Target: enoyl-CoA hydratase-related protein from Bradyrhizobium; the sequence may be one domain of it: MNFETVAVERRGNISWIFHNRPQVRNAESWQLLDEMDSALTDAVRDDAIRAIVFAGKGDHFSAGHDLKEAQATRAAFTVEQRYAYEERRYFDYALRIWDCPKPTIASVQGACVAGGFMVANMCDMVVASNDAFFADPVFRVSPRRRSKSWSTPGSWGCAWRVSSC
Binder, a 76-residue minibinder, as it stands at the start: MREEVEEVVEELKEFLKRILKEFEDDDDDDKWYVRREIERVKDLIEAFVQIIEDPEDEDPVVVEFRFRNFGGRRRR

This is the structural model for those sequences.
């Protein structure tokens, strides 16, 4: 399957999976989420791939939800239905990353907002450039419990407050 | 920012040392678990190096580690 909103590059044994809608700051349309999920599935199944990097083409990692697409979908839903639909969609995707059996790392530049922040937060490691900025997801939903709570402060530093370190 | 990158490298080294130390006993179940975790850390480090050494990256890299699924035995 050819990806239209995602780009995949194999660099040695590492699969680089790029958000590839730079003209809209990598806003997460449903197509982009589906393609990211497919790219992740392919990388996990490929025995030659040992680790996965999530990244973004252009100036930003991801500016989060595609608001124009969300508004079009809203026309058919009540406010409560839309909130539950979006929450389930992004939460399930985030859990796919959290449960990934191969090491994952997010390479972040520019905006890493809402759904983009959630993707980065589910990786094993986050590497951020000097221009990166992070904003919490619009909604808070507890992930399914693993051996450790994801709300525990990391021992790994101050990625979301680069200037405060 | 350079200090944070160096700290990340040191944290990875210390993490590997702790894994090796905590799982030095002769229990075969622990040995395969330790070997698997070491390989996962090695693969993560290689991906990290690709990010840092990308010739098209003009900005300094600031790093945060989140070893959410690494280094723990079920009993921790």
């Amino acid at each position: 399957m050819n990806f239209e909103t995602v780009a995949v590059e194999r660099r040695g044994n590492i699969s680089w999976i790029f958000h590839n809608r730079p003209q809209v700051r990598n806003a997460e349309s449903w197509q982009l989420l589906d393609e990211m999920d497919s790219a992740l599935t392919d990388a996990v199944r490929d025995d030659a791939i040992r680790a996965i990097v999530f990244a973004g083409k252009g100036d930003h990692f991801s500016a989060g939800h595609d608001l124009k697409e969300a508004q079009a979908t809203r026309a058919a839903f009540t406010v409560e239905q839309r909130y539950a639909y979006e929450e389930r969609r992004y939460f399930d995707y985030a859990l796919r990353i959290w449960d990934c059996p191969k090491p994952t790392i997010a390479s972040v530049q520019g905006a890493c907002v809402a759904g983009g922040f959630m993707v980065a937060n589910m990786c094993d490691m986050v590497v951020a450039s000097n221009d990166a900025f992070f904003a919490d997801p619009v909604f808070r939903v507890s992930p399914r419990r693993r051996s450790k709570s994801w709300s525990t402060p990391g021992s790994w530093g101050c990625a979301w407050r680069v200037s405060s370190c | 920012m350079r200090e944070e990158v160096e700290e990340v490298v040191e944290e990875l080294k210390e993490f590997l040392k702790r894994i090796l130390k905590e799982f030095e006993d002769d229990d075969d179940d622990d040995k395969w678990y330790v070997r698997r975790e070491i390989e996962r850390v090695k693969d993560l480090i290689e991906a990290f190096v690709q990010i840092i050494e990308d010739p098209e990256d003009e900005d300094p890299v600031v790093v945060e580690f989140r070893f959410r699924n690494f280094g723990g035995r079920r009993r921790r």

Every structure and every verdict on binding below is computed, with the verdicts resting on how the interfaces of predicted structures score; nothing has been measured.

## Round 1: phenylalanine 67

The starting design is the first incumbent. Its Phe67 lies in a loop near the binder's C-terminal end. What happens when phenylalanine 67 to isoleucine swaps an aromatic ring for a smaller, branched aliphatic chain?

Result: The mutation is predicted to leave binding about unchanged, so the incumbent stays. Phe67 makes only light contact with the target's Asp124 and Trp156. Ile67 keeps a light touch on Asp124 and loses Trp156. Probably little changes because the ring has so little contact to lose in this design.

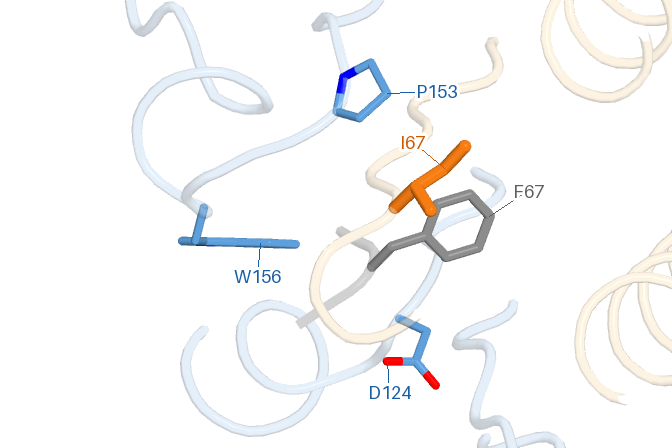
Phenylalanine 67 to isoleucine, with the old side chain in gray, the new one in orange and target residues Asp124, Pro153 and Trp156 in blue. Only one of the repeated predictions is pictured each time, with dashes for its possible hydrogen bonds; some don't hold up in repeat predictions, and the text doesn't count them.

## Round 2: isoleucine 51

Ile51 sits in helix 2 of the binder. The mutation is isoleucine 51 to valine, which removes one carbon and keeps the side chain branched and hydrophobic. Does the smaller residue help or hurt?

Result: Binding is predicted to improve, and the valine design becomes the incumbent. Ile51 lies against the target's Trp16, Val53, Ile105, Ser107 and Val127; Val51 keeps all of these except Ile105. A likely reading is that the slimmer side chain suits this hydrophobic pocket better. Nearby, the binder's Asp43 gains contact with Pro103 and Asp57 with Ser129, while Arg66 loses a hydrogen bond to Asn121.

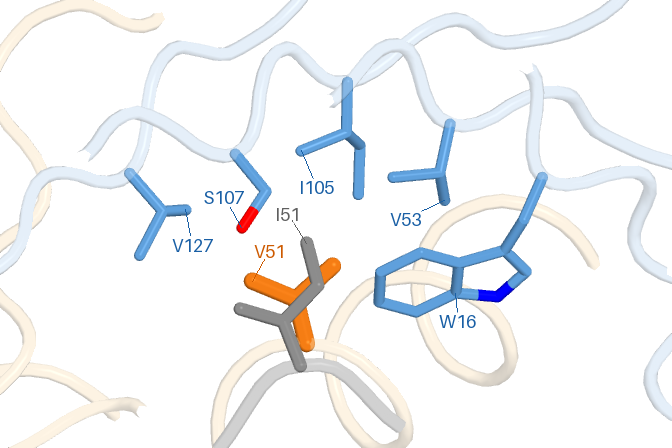
Isoleucine 51 to valine, with target residues Trp16, Val53, Ile105, Ser107 and Val127.

## Round 3: valine 51 and glutamate 58

Two mutations arrive together: valine 51 to glycine in helix 2, and glutamate 58 to asparagine in the loop that follows. The first removes a side chain entirely; the second removes a negative charge. How does the pair fare?

Result: The pair is predicted to impair binding severely, and the incumbent stays. Val51 had been resting against Trp16, Val53, Ser107 and Val127, and Glu58 had paired backbone to backbone with the target's Asn130. The prediction does not settle on a placement for the double mutant, so its new contacts cannot be read. Glycine has no side chain to fill the hydrophobic pocket, which may be part of the cause, but the two mutations are not separated.

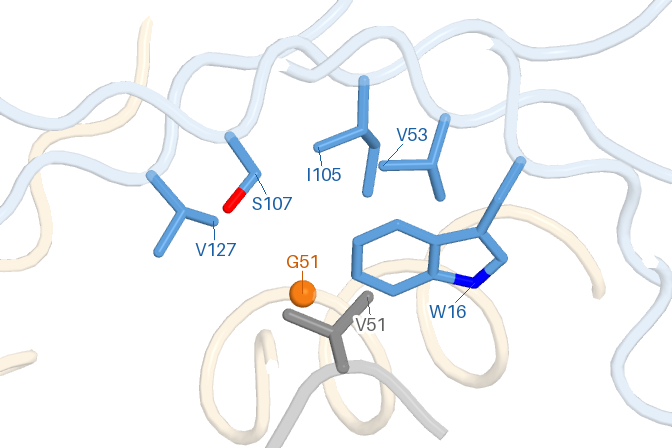
Valine 51 to glycine, with target residues Trp16, Val53, Ile105, Ser107 and Val127.

## Round 4: proline 55 and glutamate 64

Proline 55 to tryptophan puts a large aromatic residue near the end of helix 2. Glutamate 64 to lysine reverses a charge in strand 1. What does the combination do?

Result: Together they are predicted to improve binding, and both are carried forward. Pro55 has no lasting contact with the target, whereas Trp55 hydrogen-bonds to Ser107 and lies against Val108, Gln109 and Ser129. Lys64 keeps the backbone pairing with Val126 and the contact with Trp160, and its side chain adds hydrogen bonds to the backbone of Asn121 and Cys123. The binder's Asp54 also gains a salt bridge with Arg11. The broad surface of tryptophan plausibly helps, though this round cannot divide the credit.

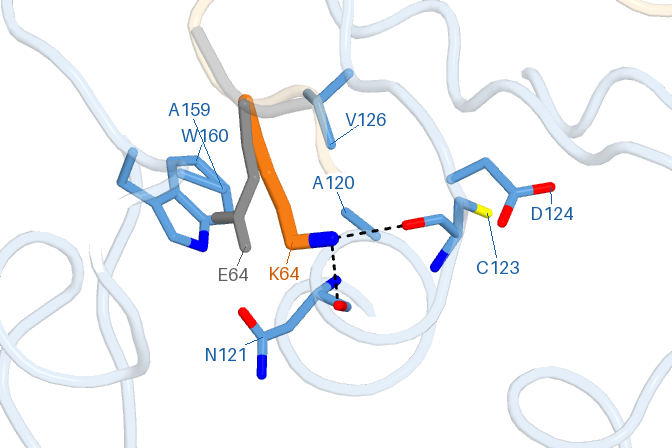
Glutamate 64 to lysine, with target residues Ala120, Asn121, Cys123, Asp124, Val126, Ala159 and Trp160.

## Round 5: glutamine 50 and aspartate 54

Both residues sit in helix 2. Glutamine 50 to serine shortens a polar side chain, and aspartate 54 to glycine deletes a charged one. Can the helix spare them?

Result: The double mutant is predicted to bind far worse, so the incumbent stands. Gln50 hydrogen-bonds to Trp16 and to the backbone of Arg11, and also lies against Ile14; Ser50 only grazes Ile14 and Trp16. Asp54 loses its salt bridge with Arg11, since glycine carries no charge. The binder also shifts on the target. Losing both polar anchors together probably matters, but their shares remain unknown.

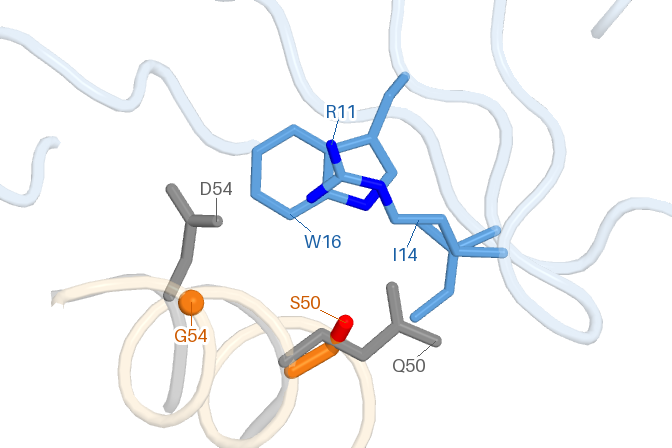
Glutamine 50 to serine and aspartate 54 to glycine, with target residues Arg11, Ile14 and Trp16.

## Round 6: glutamate 7

Glu7 sits in helix 1. Glutamate 7 to tryptophan trades a negative charge for a bulky aromatic ring. Which serves better here?

Result: Neither, by prediction: binding is expected to stay about the same, and the incumbent is kept. Glu7 forms a salt bridge with the target's Arg161, while Trp7 finds no stable partner. Losing that charge pair without a clear penalty suggests that it contributes little.

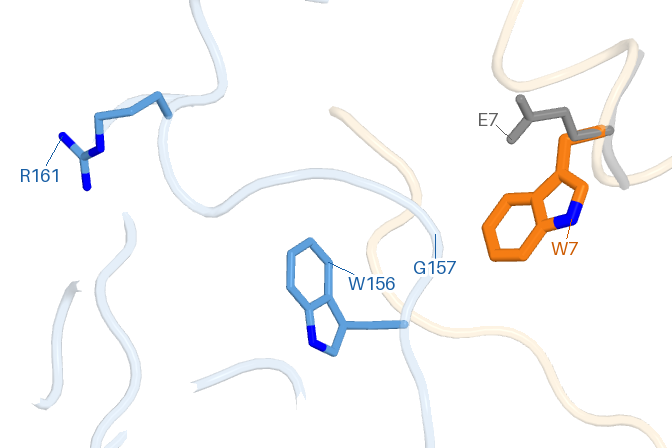
Glutamate 7 to tryptophan, with target residues Trp156, Gly157 and Arg161.

## Round 7: proline 60 and asparagine 69

Proline 60 to isoleucine changes the loop just before strand 1. Asparagine 69 to arginine adds a positive charge in the loop near the C-terminus. Is the pair an advance?

Result: No; it is predicted to impair binding, and neither mutation is kept. The contacts explain little. Residue 60 lies against Val127 both before and after, and residue 69 has no stable contact in either form. The only other recorded change is that Lys64 exchanges contact with Trp160 for contact with Trp156. The cause stays open.

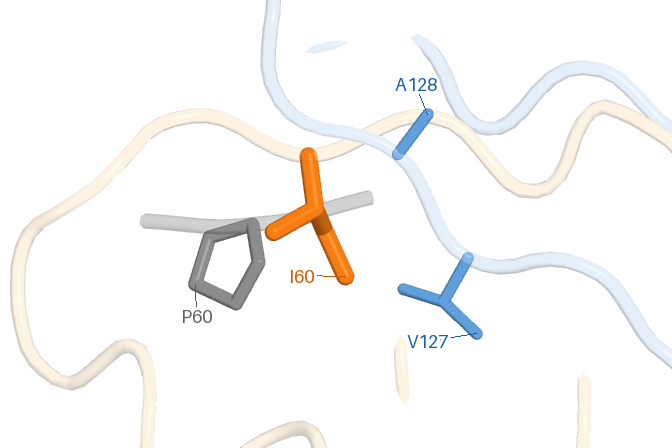
Proline 60 to isoleucine, with target residues Val127 and Ala128.

## Round 8: valine 61 and asparagine 69

Asparagine 69 to arginine returns, this time beside valine 61 to threonine, which puts a hydroxyl group at the start of strand 1. Does the new partner change the verdict?

Result: This pair is predicted to improve binding, and both mutations join the incumbent. Residue 61 keeps its backbone pairing with the target's Ala128, and Thr61 adds contact with Pro143. Arg69 again touches nothing stably. The extra contact made by threonine, which is similar in size to valine but more polar, may account for the gain, though valine 61 to threonine is never tested alone.

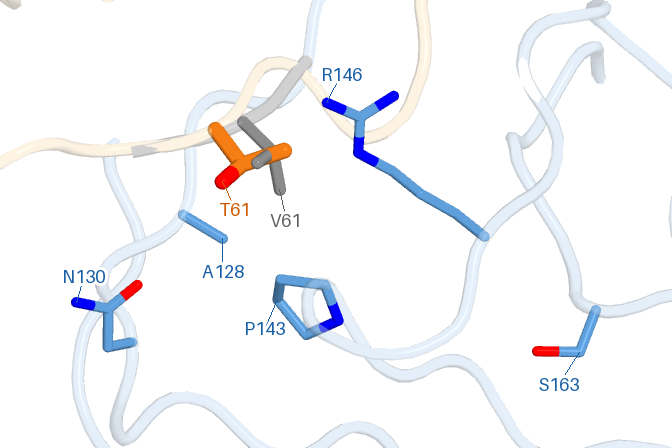
Valine 61 to threonine, with target residues Ala128, Asn130, Pro143, Arg146 and Ser163.

## Round 9: valine 63 and phenylalanine 65

Both residues belong to strand 1. Valine 63 to tyrosine enlarges one side chain, and phenylalanine 65 to leucine trims another and removes its ring. Does the strand tolerate this exchange?

Result: The two mutations are predicted to impair binding drastically, and the incumbent remains. Val63 pairs through its backbone with Val126 and Arg161 and nestles among Val126, Ala128, Phe134, Pro143 and Trp160; Tyr63 only skims Val126. Leu65 keeps Met125 but loses Trp150 and the backbone pairing with Ala159. The binder shifts as well. Tyrosine may be too large for the space valine occupies, but the blame cannot be divided.

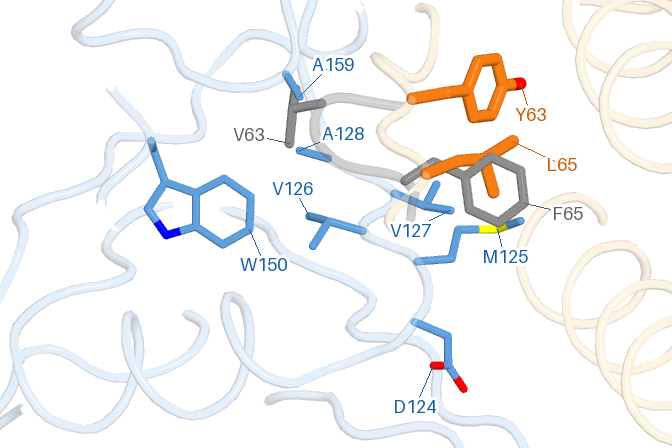
Valine 63 to tyrosine and phenylalanine 65 to leucine, with target residues Asp124, Met125, Val126, Val127, Ala128, Trp150 and Ala159.

## Round 10: lysine 64

Lysine 64 to methionine, in strand 1, keeps a long, flexible chain but drops its positive charge. Is the charge needed?

Result: Apparently not much: predicted binding is about the same, and lysine stays in the incumbent. Met64 gives up the hydrogen bond to the backbone of Cys123, yet keeps the backbone pairing with Val126 and contacts with Asn121, Val126, Ala159 and Trp160. It also reaches Asp124 and Met125. The length common to both side chains probably preserves most of the contact.

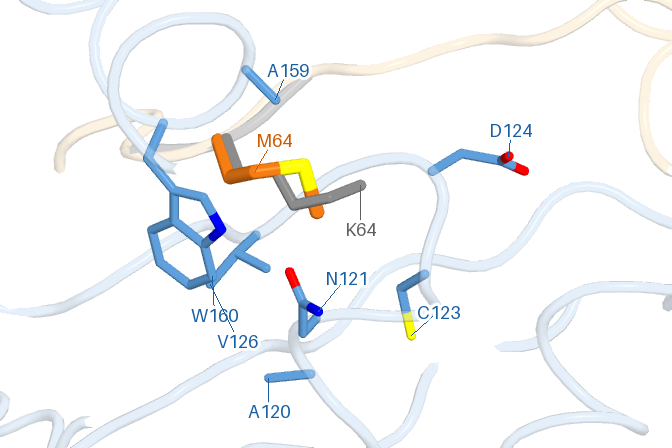
Lysine 64 to methionine, with target residues Ala120, Asn121, Cys123, Asp124, Val126, Ala159 and Trp160.

## Round 11: arginine 40 and phenylalanine 67

Arginine 40 to asparagine shortens a charged residue in helix 2, while phenylalanine 67 to proline replaces an aromatic ring in the loop. What is the cost, if any?

Result: A heavy one: the pair is predicted to impair binding greatly, and the incumbent holds. Residue 40 makes only slight contact with Pro101 and Pro103 in either form. Phe67, which now lies against Pro103 and Asp124, gives way to a proline that merely grazes Asp124. The loss of aromatic surface may contribute, but the mutations are not tested apart.

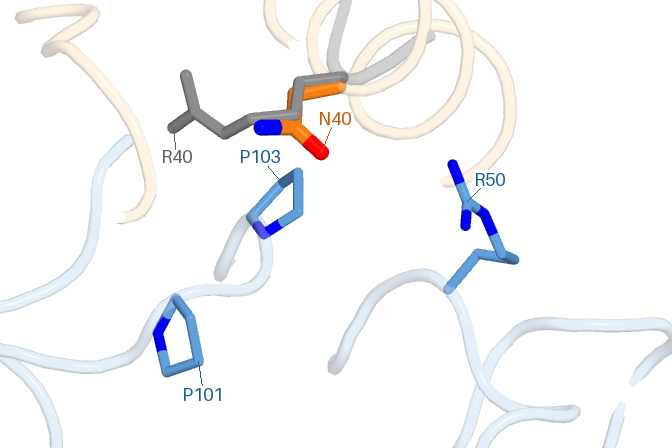
Arginine 40 to asparagine, with target residues Arg50, Pro101 and Pro103.

## Round 12: arginine 68

Arg68 sits in the C-terminal loop. Arginine 68 to tyrosine replaces a long, positively charged side chain with an aromatic one. Is that a fair trade?

Result: By prediction it is a poor one, with binding much weaker and the incumbent unchanged. Arg68 lies against the target's Trp98 and hydrogen-bonds to its backbone; Tyr68 scarcely meets Trp98. The binder's Arg66 moves in to make similar contacts, but gives up its own hydrogen bond to the backbone of Gly157. Arginine's reach and charge seem to suit this spot better than a ring.

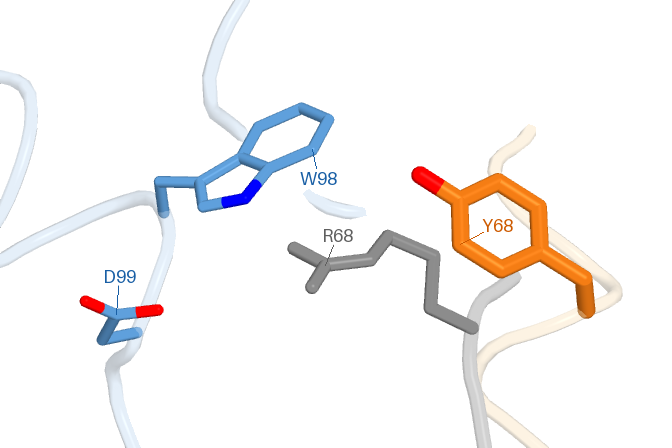
Arginine 68 to tyrosine, with target residues Trp98 and Asp99.

## Round 13: tryptophan 55 and lysine 64

Tryptophan 55 to arginine and lysine 64 to valine alter helix 2 and strand 1 together. Do these replacements hold the interface?

Result: They are predicted to impair binding severely, so the incumbent stays. Arg55 keeps the hydrogen bond to Ser107 and gains one to the backbone of Val127, but loses Val108 and Gln109. Val64 retains the backbone pairing with Val126 while losing Asn121, Cys123, Cys158 and Ala159. The binder also shifts. Valine is probably too short to replace lysine's contacts, though the arginine may be equally at fault.

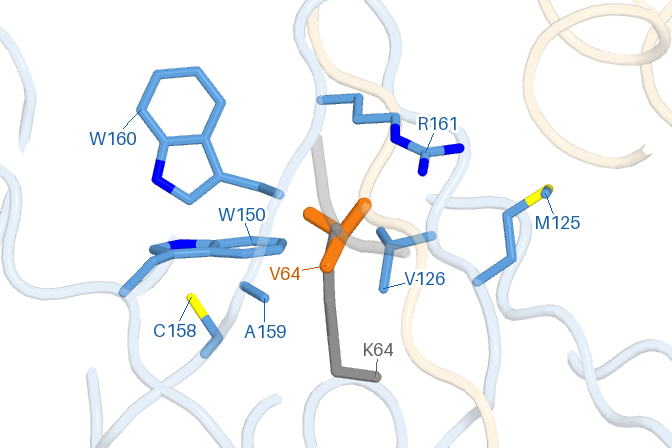
Lysine 64 to valine, with target residues Met125, Val126, Trp150, Cys158, Ala159, Trp160 and Arg161.

## Round 14: phenylalanine 48

Phe48 is in helix 2. What follows from phenylalanine 48 to asparagine, a change from a large hydrophobic ring to a small polar group?

Result: Binding is predicted to collapse to a far worse level, and the incumbent stays. Phe48 lies against the target's Met125 and Val127. The mutant has no dependable predicted placement, so there are no new contacts to compare. Asparagine is a poor chemical match for these hydrophobic neighbors, which is the likeliest explanation.

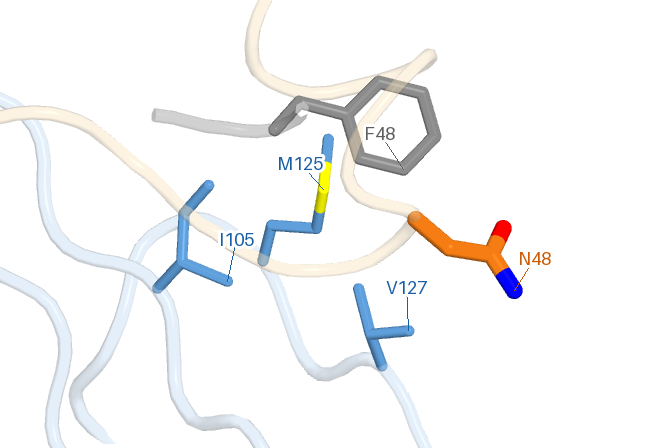
Phenylalanine 48 to asparagine, laid onto the earlier design's pose, with target residues Ile105, Met125 and Val127.

## Round 15: arginine 36 and valine 63

Valine 63 to tyrosine returns in strand 1, now beside arginine 36 to asparagine in helix 2. Does tyrosine fare differently in this company?

Result: The pair is predicted to impair binding, though less drastically than tyrosine 63 did beside leucine 65, and the incumbent stays. Residue 36 has no stable target contact in either form. Tyr63 keeps Val126, Ala128 and Phe134 but loses Pro143, Trp160 and the backbone pairing with Arg161, and the binder shifts. Tyrosine's bulk is the likelier problem, without being proven so.

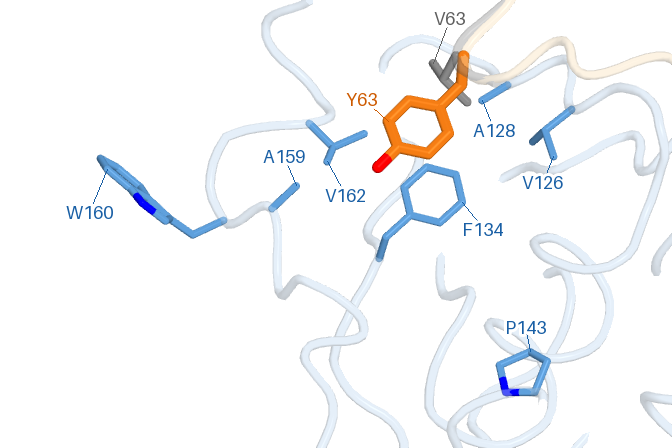
Valine 63 to tyrosine, with target residues Val126, Ala128, Phe134, Pro143, Ala159, Trp160 and Val162.

## What this target wants from a binder

The overall best is the incumbent from round 8, carrying Val51, Trp55, Thr61, Lys64 and Arg69. It is predicted to bind far better than the starting design.

Final binder: MREEVEEVVEELKEFLKRILKEFEDDDDDDKWYVRREIERVKDLIEAFVQVIEDWEDEDPTVVKFRFRRFGGRRRR

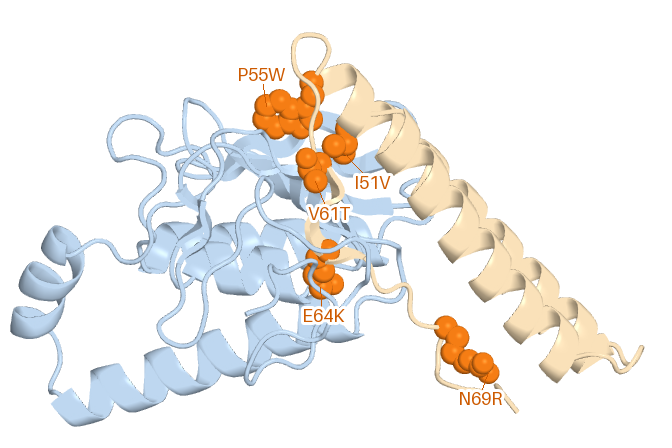
The whole final complex, with the target in pale blue, the binder in pale orange and the side chains that differ from the start as orange spheres.

The predictions favor a hydrophobic face on helix 2. Position 48 wants a large hydrophobic side chain against Met125 and Val127, and position 51 a compact branched one, with valine ahead of isoleucine. Farther along, Gln50 and Asp54 supply polar contacts to Arg11 and Trp16 that are costly to lose together. Tryptophan at 55 appears only in pairs, but it brings broad contact that proline lacks.

Strand 1 pairs with the target's backbone. Position 63 favors valine over tyrosine in both pairings tried. Position 64 accepts long side chains, either lysine or methionine; valine fares badly there, but only alongside another mutation. Threonine at 61 looks favorable, with the same reservation. In the loop, position 68 wants arginine beside Trp98.

What to avoid is glycine or a small polar residue where the helix meets hydrophobic target residues, and extra bulk at position 63. The salt bridge from Glu7 to Arg161 seems dispensable, so a charge pair is not automatically worth protecting.